The starting design is a nanobody that lays its CDR3 loop along a strand of its target, a C-type lectin domain-containing protein from Laurasiatheria. All structures and effects here come from a prediction model, and real binding may differ.

Target: MACQKRPSGHLVSVLSGAEGSFVASLVKNNLKTLSDVWIGLHDPTEGSEPNASGWEWSSTDVLNYVAWERNPATVSNPGYCGSLSRSSGYLRWRDYNCYVKLPYVCKFKD

Starting design: QVQLQESGGGLVQAGDSLRLSCAASGRPVSTLGMGWFRQAPGKEREFVAASWTTTTYADSVKGRFTISRNNAKNTVYLQMNSLKPEDTAVYYCVALSLGYDYSLNVLVIELYWGQGTQVTVSS

Backbone model:
């Protein structure tokens, strides 16, 4: 399990525009990758809830702030995991195939 | 792997100065990106200052707050001058580490958060 080396570890959640900009800058400056980057966003209902309402943070933070590059409910064959979109400068989210190996961001709380 | 302990918060009057400390253990701060966030009651957590590749500040604190470190003490500081009631918040220290997931053969960004220290600025 990613990020589970401590009980408080989770894939990062993005709960505001300021936090999103911060995480984007970390990815841009530290990973030097040509790929998307995993965050803790996923849809365990695999699209069975209308209007993309099945998406949630693995951290269990409330999903109020959204930054989708495109609404996954409008996609005919969506992925069910969420990534930071490289083409958006990591500021927007993309529904993505959960089985792709990507770099990722962990958050650990005390 | 990394633990952070904030201290130095308290109740002060507007115009006062206060220095927050963040003692790190587990890793030298010289190998980490370090920063500060804050969260006021009923508001979302906001960025304050960071010393990652460069030093940056939120617009609301530029010129008043300074981030610094003492590598020998493994400690990071936030010097807060000319405090305002709007600066009232819980202040969190954050550490950035680059890791590697050998099972997936990918790089990982690891963020470690402290428990926070309360700063209250009375008018």
């Amino acid at each position: 399990m990613a990020c589970q080396k401590r009980p408080s570890g989770h894939l990062v959640s993005v709960l505001s525009g300021a936090e999103g900009s911060f995480v984007a800058s970390l990815v841009k400056n530290n990973l030097k990758t040509l790929s998307d980057v995993w965050i803790g966003l996923h849809d365990p209902t695999e699209g069975s809830e209308p209007n993309a309402s099945g998406w949630e943070w693995s951290s269990t933070d409330v999903l109020n702030y959204v930054a989708w590059e495109r609404n996954p409910a409008t996609v005919s064959n969506p992925g069910y995991c969420g990534s930071l979109s490289r083409s958006s400068g990591y500021l927007r989210w993309r529904d993505y195939n959960c089985y792709v190996k990507l770099p990722y961001v962990c958050k650990f709380k005390d | 792997q990394v633990q952070l302990q904030e201290s130095g918060g308290g109740l002060v009057q507007a115009g006062d100065s206060l220095r927050l400390s963040c003692a790190a253990s587990g890793r030298p701060v010289s190998t980490l990106g370090m920063g500060w966030f804050r969260q006021a009651p009923g508001k979302e957590r906001e960025f304050v200052a960071a010393s990652w590749t460069t030093t940056t500040y939120a617009d609301s604190v530029k010129g008043r707050f300074t981030i610094s470190r003492n590598n020998a003490k493994n400690t990071v500081y936030l010097q807060m001058n000319s405090l305002k009631p709007e600066d009232t918040a819980v202040y969190y220290c954050v550490a950035l580490s680059l890791g590697y997931d050998y099972s997936l053969n990918v790089l990982v960004i690891e963020l470690y958060w402290g428990q926070g220290t309360q700063v209250t600025v009375s008018s």

Numbering runs sequentially along each chain, without an antibody scheme, and residues are the binder's unless assigned to the target. Leu107, Ile109, Leu111 and framework Trp113 form backbone hydrogen bonds along the target from Tyr104 to Asp110. Trp52, Leu96 and Leu98 rest against the target helix bearing Phe22, Leu26 and Asn30. Each variant is made from the incumbent, the best design so far, and compared with it.

Q: What does changing Leu104 to Arg in CDR3 do?

A: The variant is predicted to bind more tightly and becomes the incumbent. Leucine lay against target Lys101, whereas arginine reaches target Ala2, and Trp113 gains contact with target Lys109. A long, polar side chain may suit this spot, though no salt bridge appears.

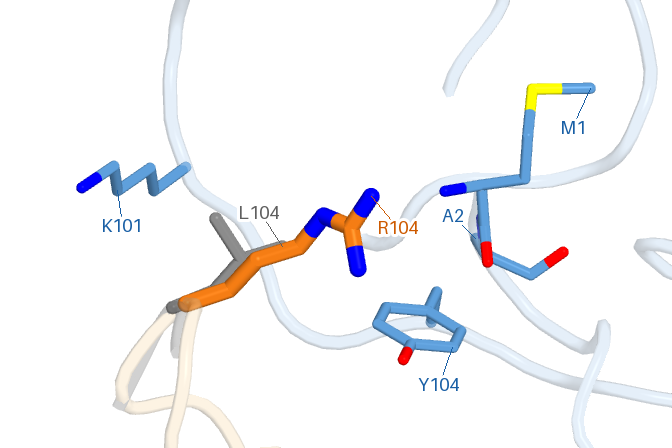
Leu104 to Arg, with the old side chain gray, the new one orange, and target residues including Ala2 and Lys101 blue. Here and below, any dashes link polar atoms that lie close in one sampled model; the text follows the consensus of the predictions, so the two can differ.

Q: How does Trp52 to Phe in CDR2 fare alongside Ile109 to Leu and Tyr112 to Phe in CDR3?

A: Together they are predicted to weaken binding and are dropped. The smaller ring at 52 keeps target Leu26 but loses target Phe22. Phe112, lacking a hydroxyl, gives up the hydrogen bond to target Lys5, along with contact to target Arg6. Leu109 retains its partners and adds target Asn30, so the aromatic losses are plausible causes, but neither is isolated.

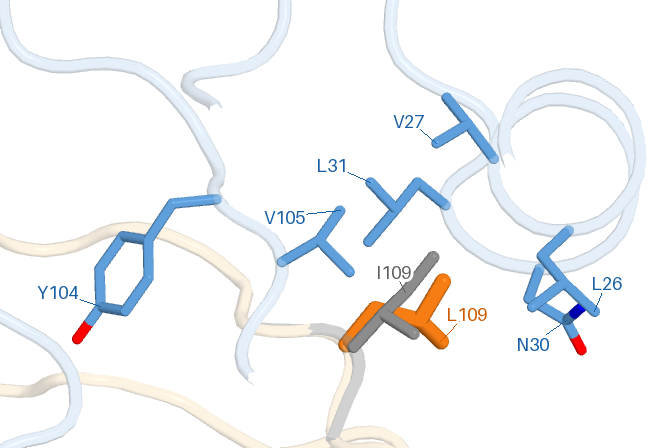
Ile109 to Leu among target Leu26, Val27, Asn30, Leu31 and Val105.

Q: What follows from Leu98 to Ile with Leu107 to Asp, both in CDR3?

A: The pair is predicted to strengthen binding, and both carry forward. Ile98 still meets target Asn30, while Asp107 keeps the contact with target Leu31 and the backbone bond to target Tyr104. These unchanged contacts do not explain the gain.

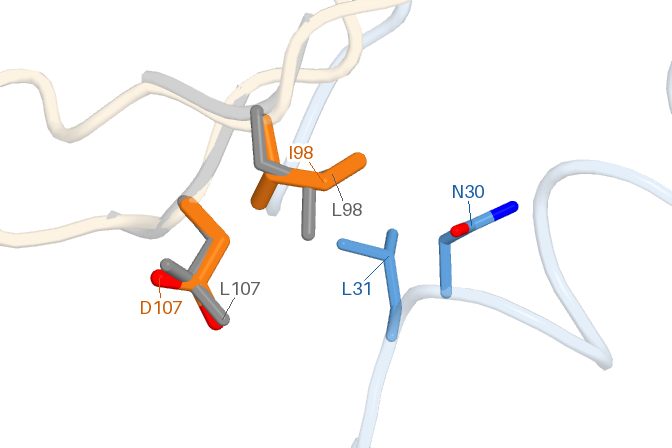
Leu107 to Asp and Leu98 to Ile beside target Asn30 and Leu31.

Q: What if CDR3 takes Leu96 to Ile, Val106 to Arg and Glu110 to Pro?

A: This variant is predicted to bind far more weakly and is discarded. It cannot be placed reliably on the target, so its contacts are unknown. Previously, Leu96 touched target Leu26, Val106 nestled against target residues 101 to 104, and Glu110 formed a salt bridge with target Lys5. Proline might distort the paired strand, or arginine might crowd valine's site.

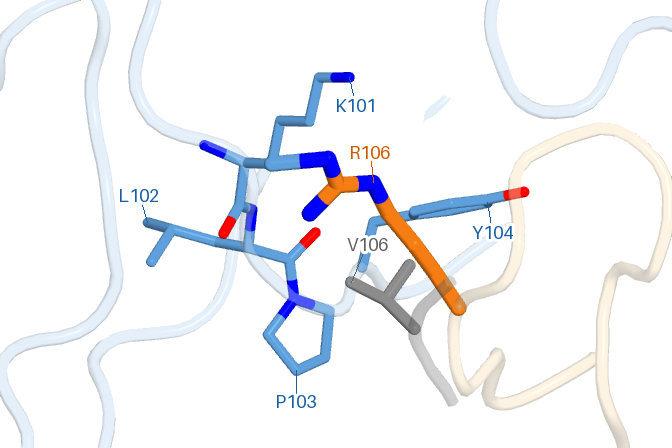
Val106 to Arg with target Lys101, Leu102, Pro103 and Tyr104.

Q: What is the effect of Ile98 to Gly alone?

A: It is predicted to weaken binding, so isoleucine stays. Glycine has no side chain to rest on target Asn30 and makes no lasting contact. Ile109 picks up that target residue, apparently without compensating. Glycine may also loosen the loop.

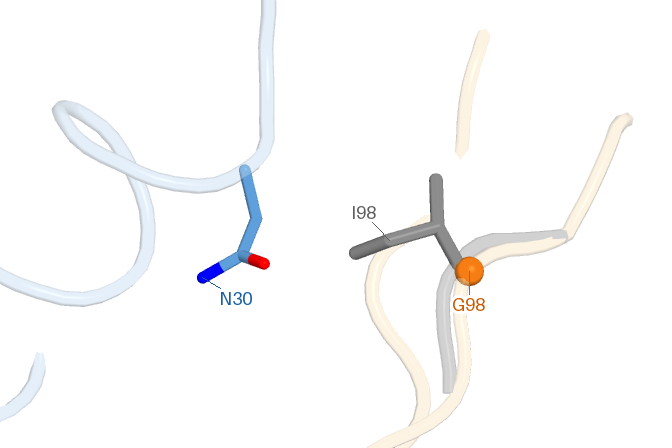
Ile98 to Gly next to target Asn30.

Q: How do the CDR3 substitutions Ser103 to Arg, Ile109 to Pro and Tyr112 to Phe work out?

A: They are predicted to weaken binding greatly, and none is kept. No dependable bound arrangement emerges. In the incumbent, Ser103 grazes target Lys101, Tyr112 leans on target Arg6 and Phe108, and Ile109 bonds to the backbone of target Tyr104 and Cys106. Proline lacks the amide hydrogen that this pairing uses, making it a likely but unproven cause.

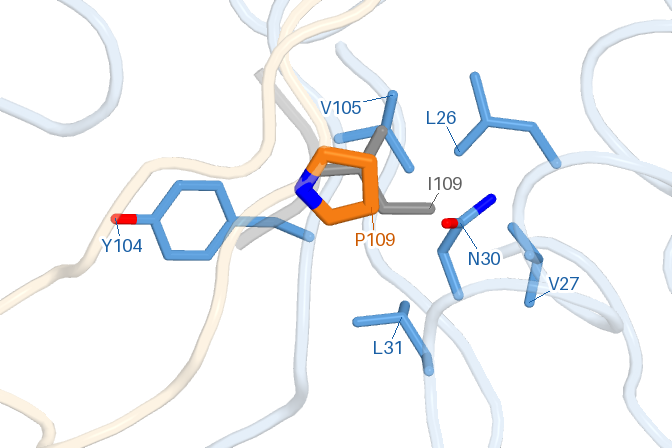
Ile109 to Pro amid target Leu26, Val27, Leu31, Tyr104 and Val105.

Q: What happens with Arg104 to Pro?

A: The design is predicted to bind more weakly, and arginine remains. Proline touches target Lys101 instead of target Ala2, much as the original leucine did, and Val106 loses target Lys101. A new salt bridge from framework Arg45 to target Glu19 seems insufficient to offset the shorter, stiffer residue.

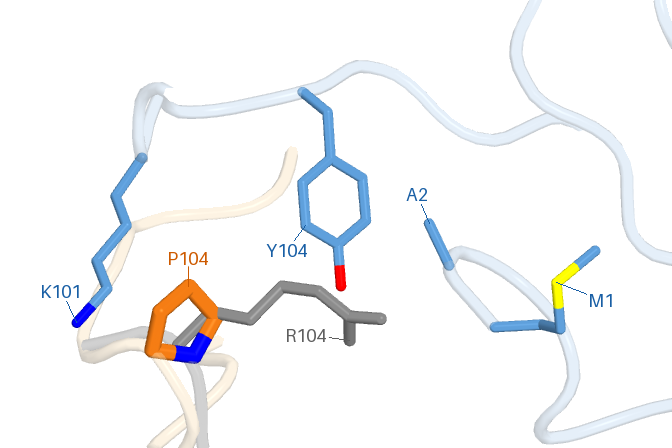
Arg104 to Pro with target Met1, Ala2, Lys101 and Tyr104.

Q: What comes of combining Arg104 to Lys, Ile109 to His and Leu111 to Ile in CDR3?

A: The combination is predicted to bind much more weakly, so the incumbent stands. Lys104 leaves target Ala2 and only brushes target Lys101 and Tyr104, while Ile111 adds target Val105. His109 preserves the backbone bonds but trades target Leu31 for target Asn30. A polar ring may fit poorly in this hydrophobic patch, although this variant cannot separate the substitutions.

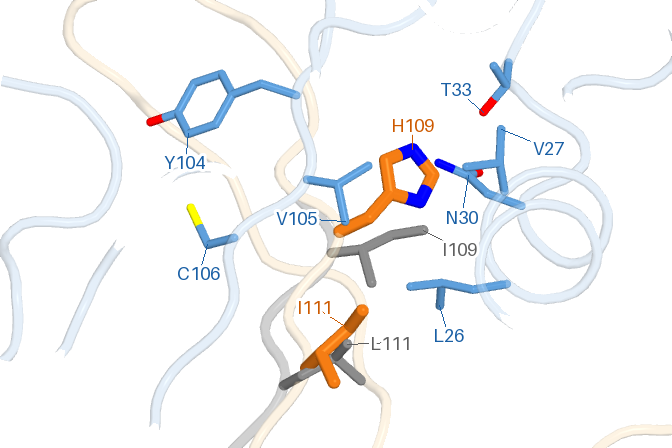
Ile109 to His and Leu111 to Ile near target Leu26, Val27, Asn30 and Val105.

Q: Where do Leu96 to Tyr and Asp107 to Tyr lead?

A: Predicted binding is about the same, and neither is adopted. Tyr96 reaches target Phe22 as well as target Leu26, while Tyr107 keeps its backbone bond but loses target Leu31. Leu111 also shifts from target Leu26 to target Val105. The gains and losses may cancel.

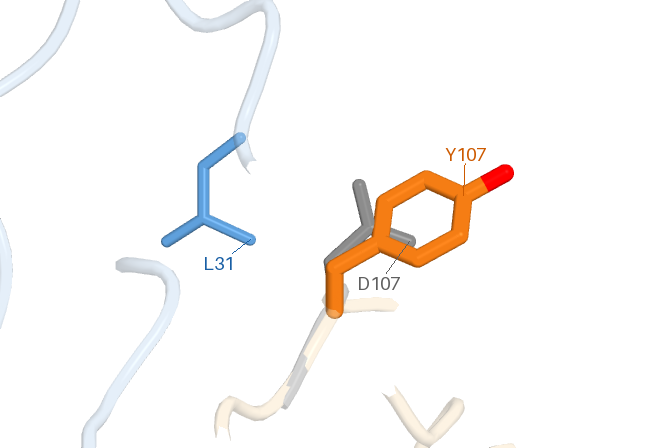
Asp107 to Tyr beside target Leu31.

Q: How does the design respond to Glu110 to Asp?

A: It is predicted to bind about as tightly, so glutamate is retained. The shorter acid still touches target Phe108, and its salt bridge moves from target Lys5 to target Arg6, which loses its contacts with Val2 and Tyr112. Either acid seems able to find a positive partner here.

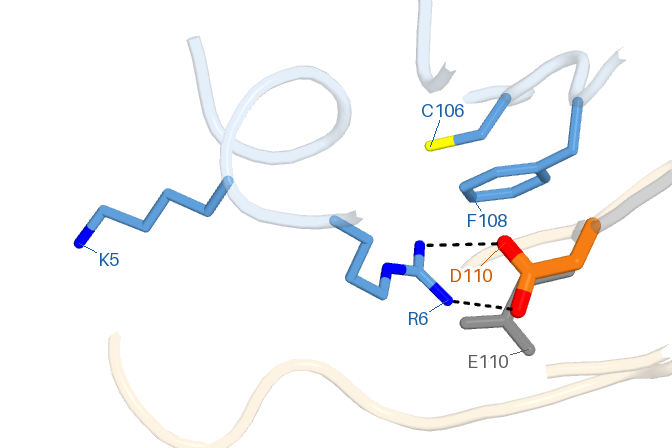
Glu110 to Asp with target Lys5, Arg6 and Phe108.

Q: What about Ile98 to Val?

A: Predicted binding is essentially unchanged, and the incumbent stays. Valine is one carbon smaller yet still meets target Asn30. Set beside the glycine result, this suggests that a small branched side chain is enough.

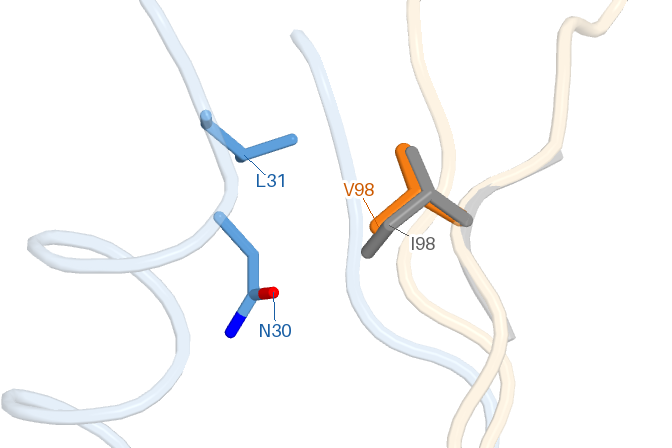
Ile98 to Val near target Asn30 and Leu31.

Q: What does Ile109 to Thr do on its own?

A: This substitution is predicted to weaken binding sharply and is rejected. Threonine keeps the backbone bonds and the contact with target Val105, but loses target Leu26, Val27 and Leu31. Strand pairing thus appears insufficient without a larger nonpolar side chain reaching across to the helix.

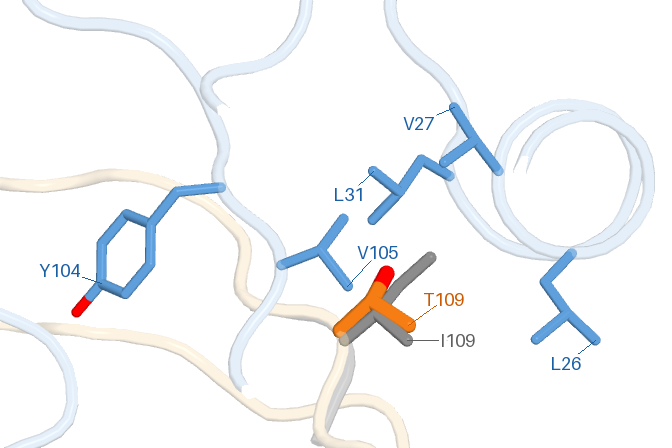
Ile109 to Thr among target Leu26, Val27, Leu31 and Val105.

Q: What results from Asp107 to Ser plus Glu110 to Thr?

A: The variant is predicted to bind more weakly and is set aside. Ser107 loses target Leu31, Thr110 loses the salt bridge to target Lys5, and Val2 and Tyr112 part from target Arg6. Removing negative charge may be costly near these basic target residues, but each substitution's share is unknown.

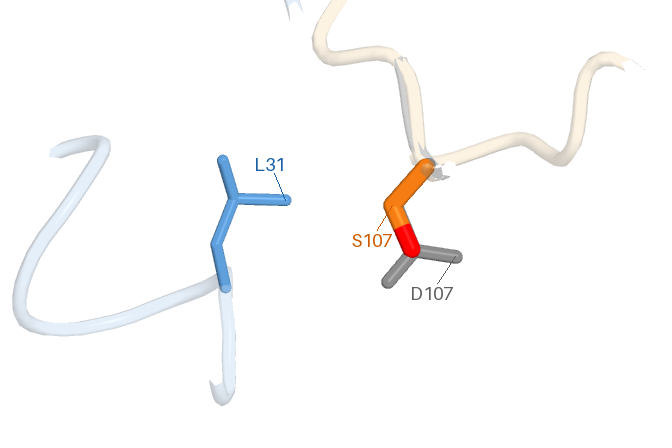
Asp107 to Ser next to target Leu31.

Q: How do Leu96 to Val, Arg104 to Lys and Leu111 to Ile fare together?

A: They are predicted to strengthen binding, and all enter the incumbent. Val96 keeps target Leu26, while Lys104 gives up target Ala2 and just skims target Lys101. Ile111 holds its backbone bonds and target Leu26, and adds target Phe22 and Val105. Better hydrophobic packing may explain the joint gain. Lys104 and Ile111 also accompanied His109 earlier, which points to histidine as that variant's likely liability.

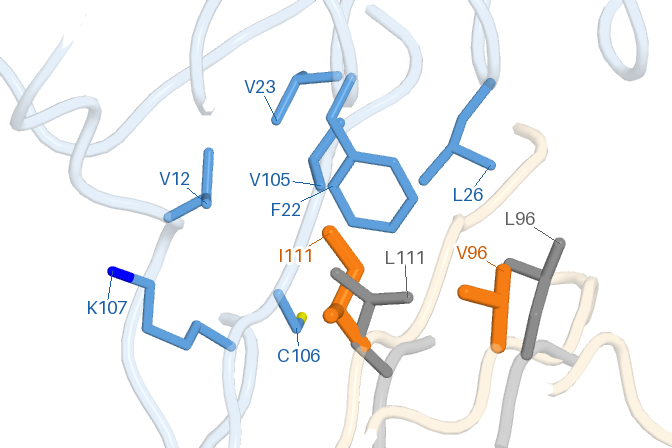
Leu111 to Ile and Leu96 to Val with target Phe22, Val23, Leu26 and Val105.

Q: What happens when CDR3 takes Asp101 to Thr and Tyr112 to Thr?

A: The result is predicted to bind far more weakly, and both are dropped. Thr101 touches target Tyr104 without aspartate's hydrogen bond. Thr112 hydrogen-bonds to target Arg6 but lacks the ring's packing against that residue and target Phe108. Either loss could contribute.

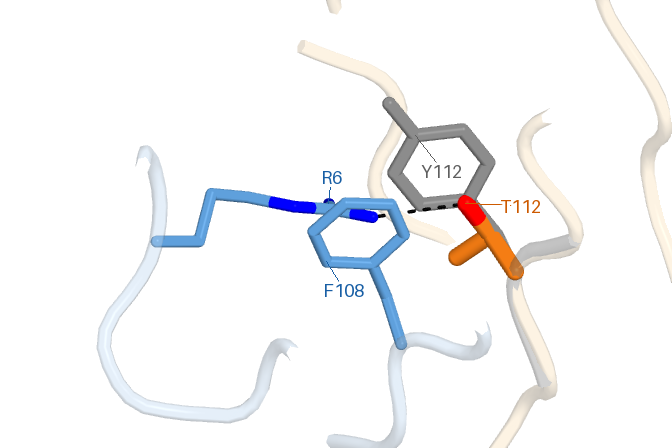
Tyr112 to Thr beside target Arg6 and Phe108.

Q: What is the effect of Asp101 to Glu with Asp107 to Tyr?

A: This pair is predicted to weaken binding and is not kept. Glu101 preserves the charge but loses the hydrogen bond to target Tyr104, which it now scarcely contacts. Tyr107 retains target Leu31 and its backbone bond, so the longer acid is the likelier cause, though it was not tested alone.

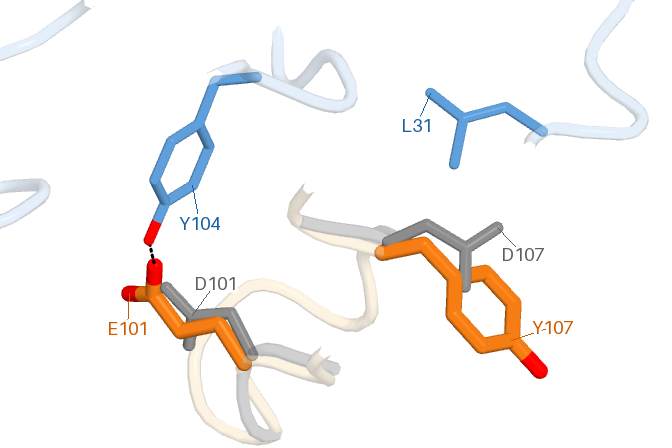
Asp107 to Tyr and Asp101 to Glu near target Leu31 and Tyr104.

The best design overall carries Leu96 to Val, Leu98 to Ile, Leu104 to Lys, Leu107 to Asp and Leu111 to Ile. It has a confidently modelled interface and is predicted to bind far more tightly than the starting design.

Final design: QVQLQESGGGLVQAGDSLRLSCAASGRPVSTLGMGWFRQAPGKEREFVAASWTTTTYADSVKGRFTISRNNAKNTVYLQMNSLKPEDTAVYYCVAVSIGYDYSKNVDVIEIYWGQGTQVTVSS

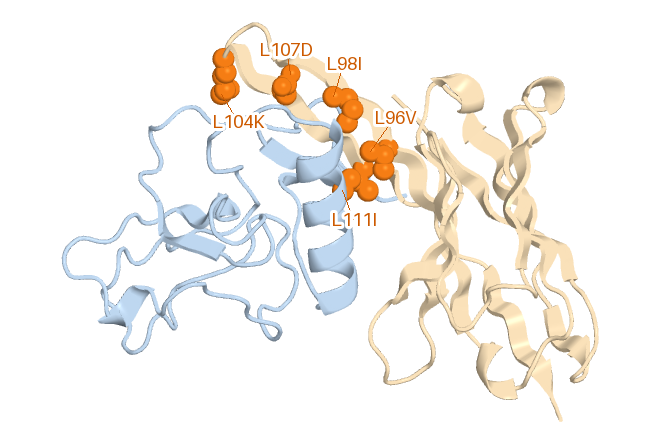
The final complex, with the target pale blue, the binder pale orange, and side chains that differ from the start as orange spheres.

Against this target, the predictions favor a binder that pairs its backbone with target residues 104 to 110 through positions 107, 109, 111 and 113, while filling the hydrophobic patch between strand and helix. Isoleucine at 109 is the clearest preference, supported by branched nonpolar residues at 96 and 111 and by isoleucine or valine at 98. Position 104 seems to suit a long, basic side chain. Evidence drawn largely from combined substitutions also favors valine at 106, aspartate at 101 and 107, an acid at 110 facing target Lys5 or Arg6, and tyrosine at 112 against target Phe108. The predictions argue against polar residues at 109, glycine at 98 and proline at 104, and probably against proline within the paired strand.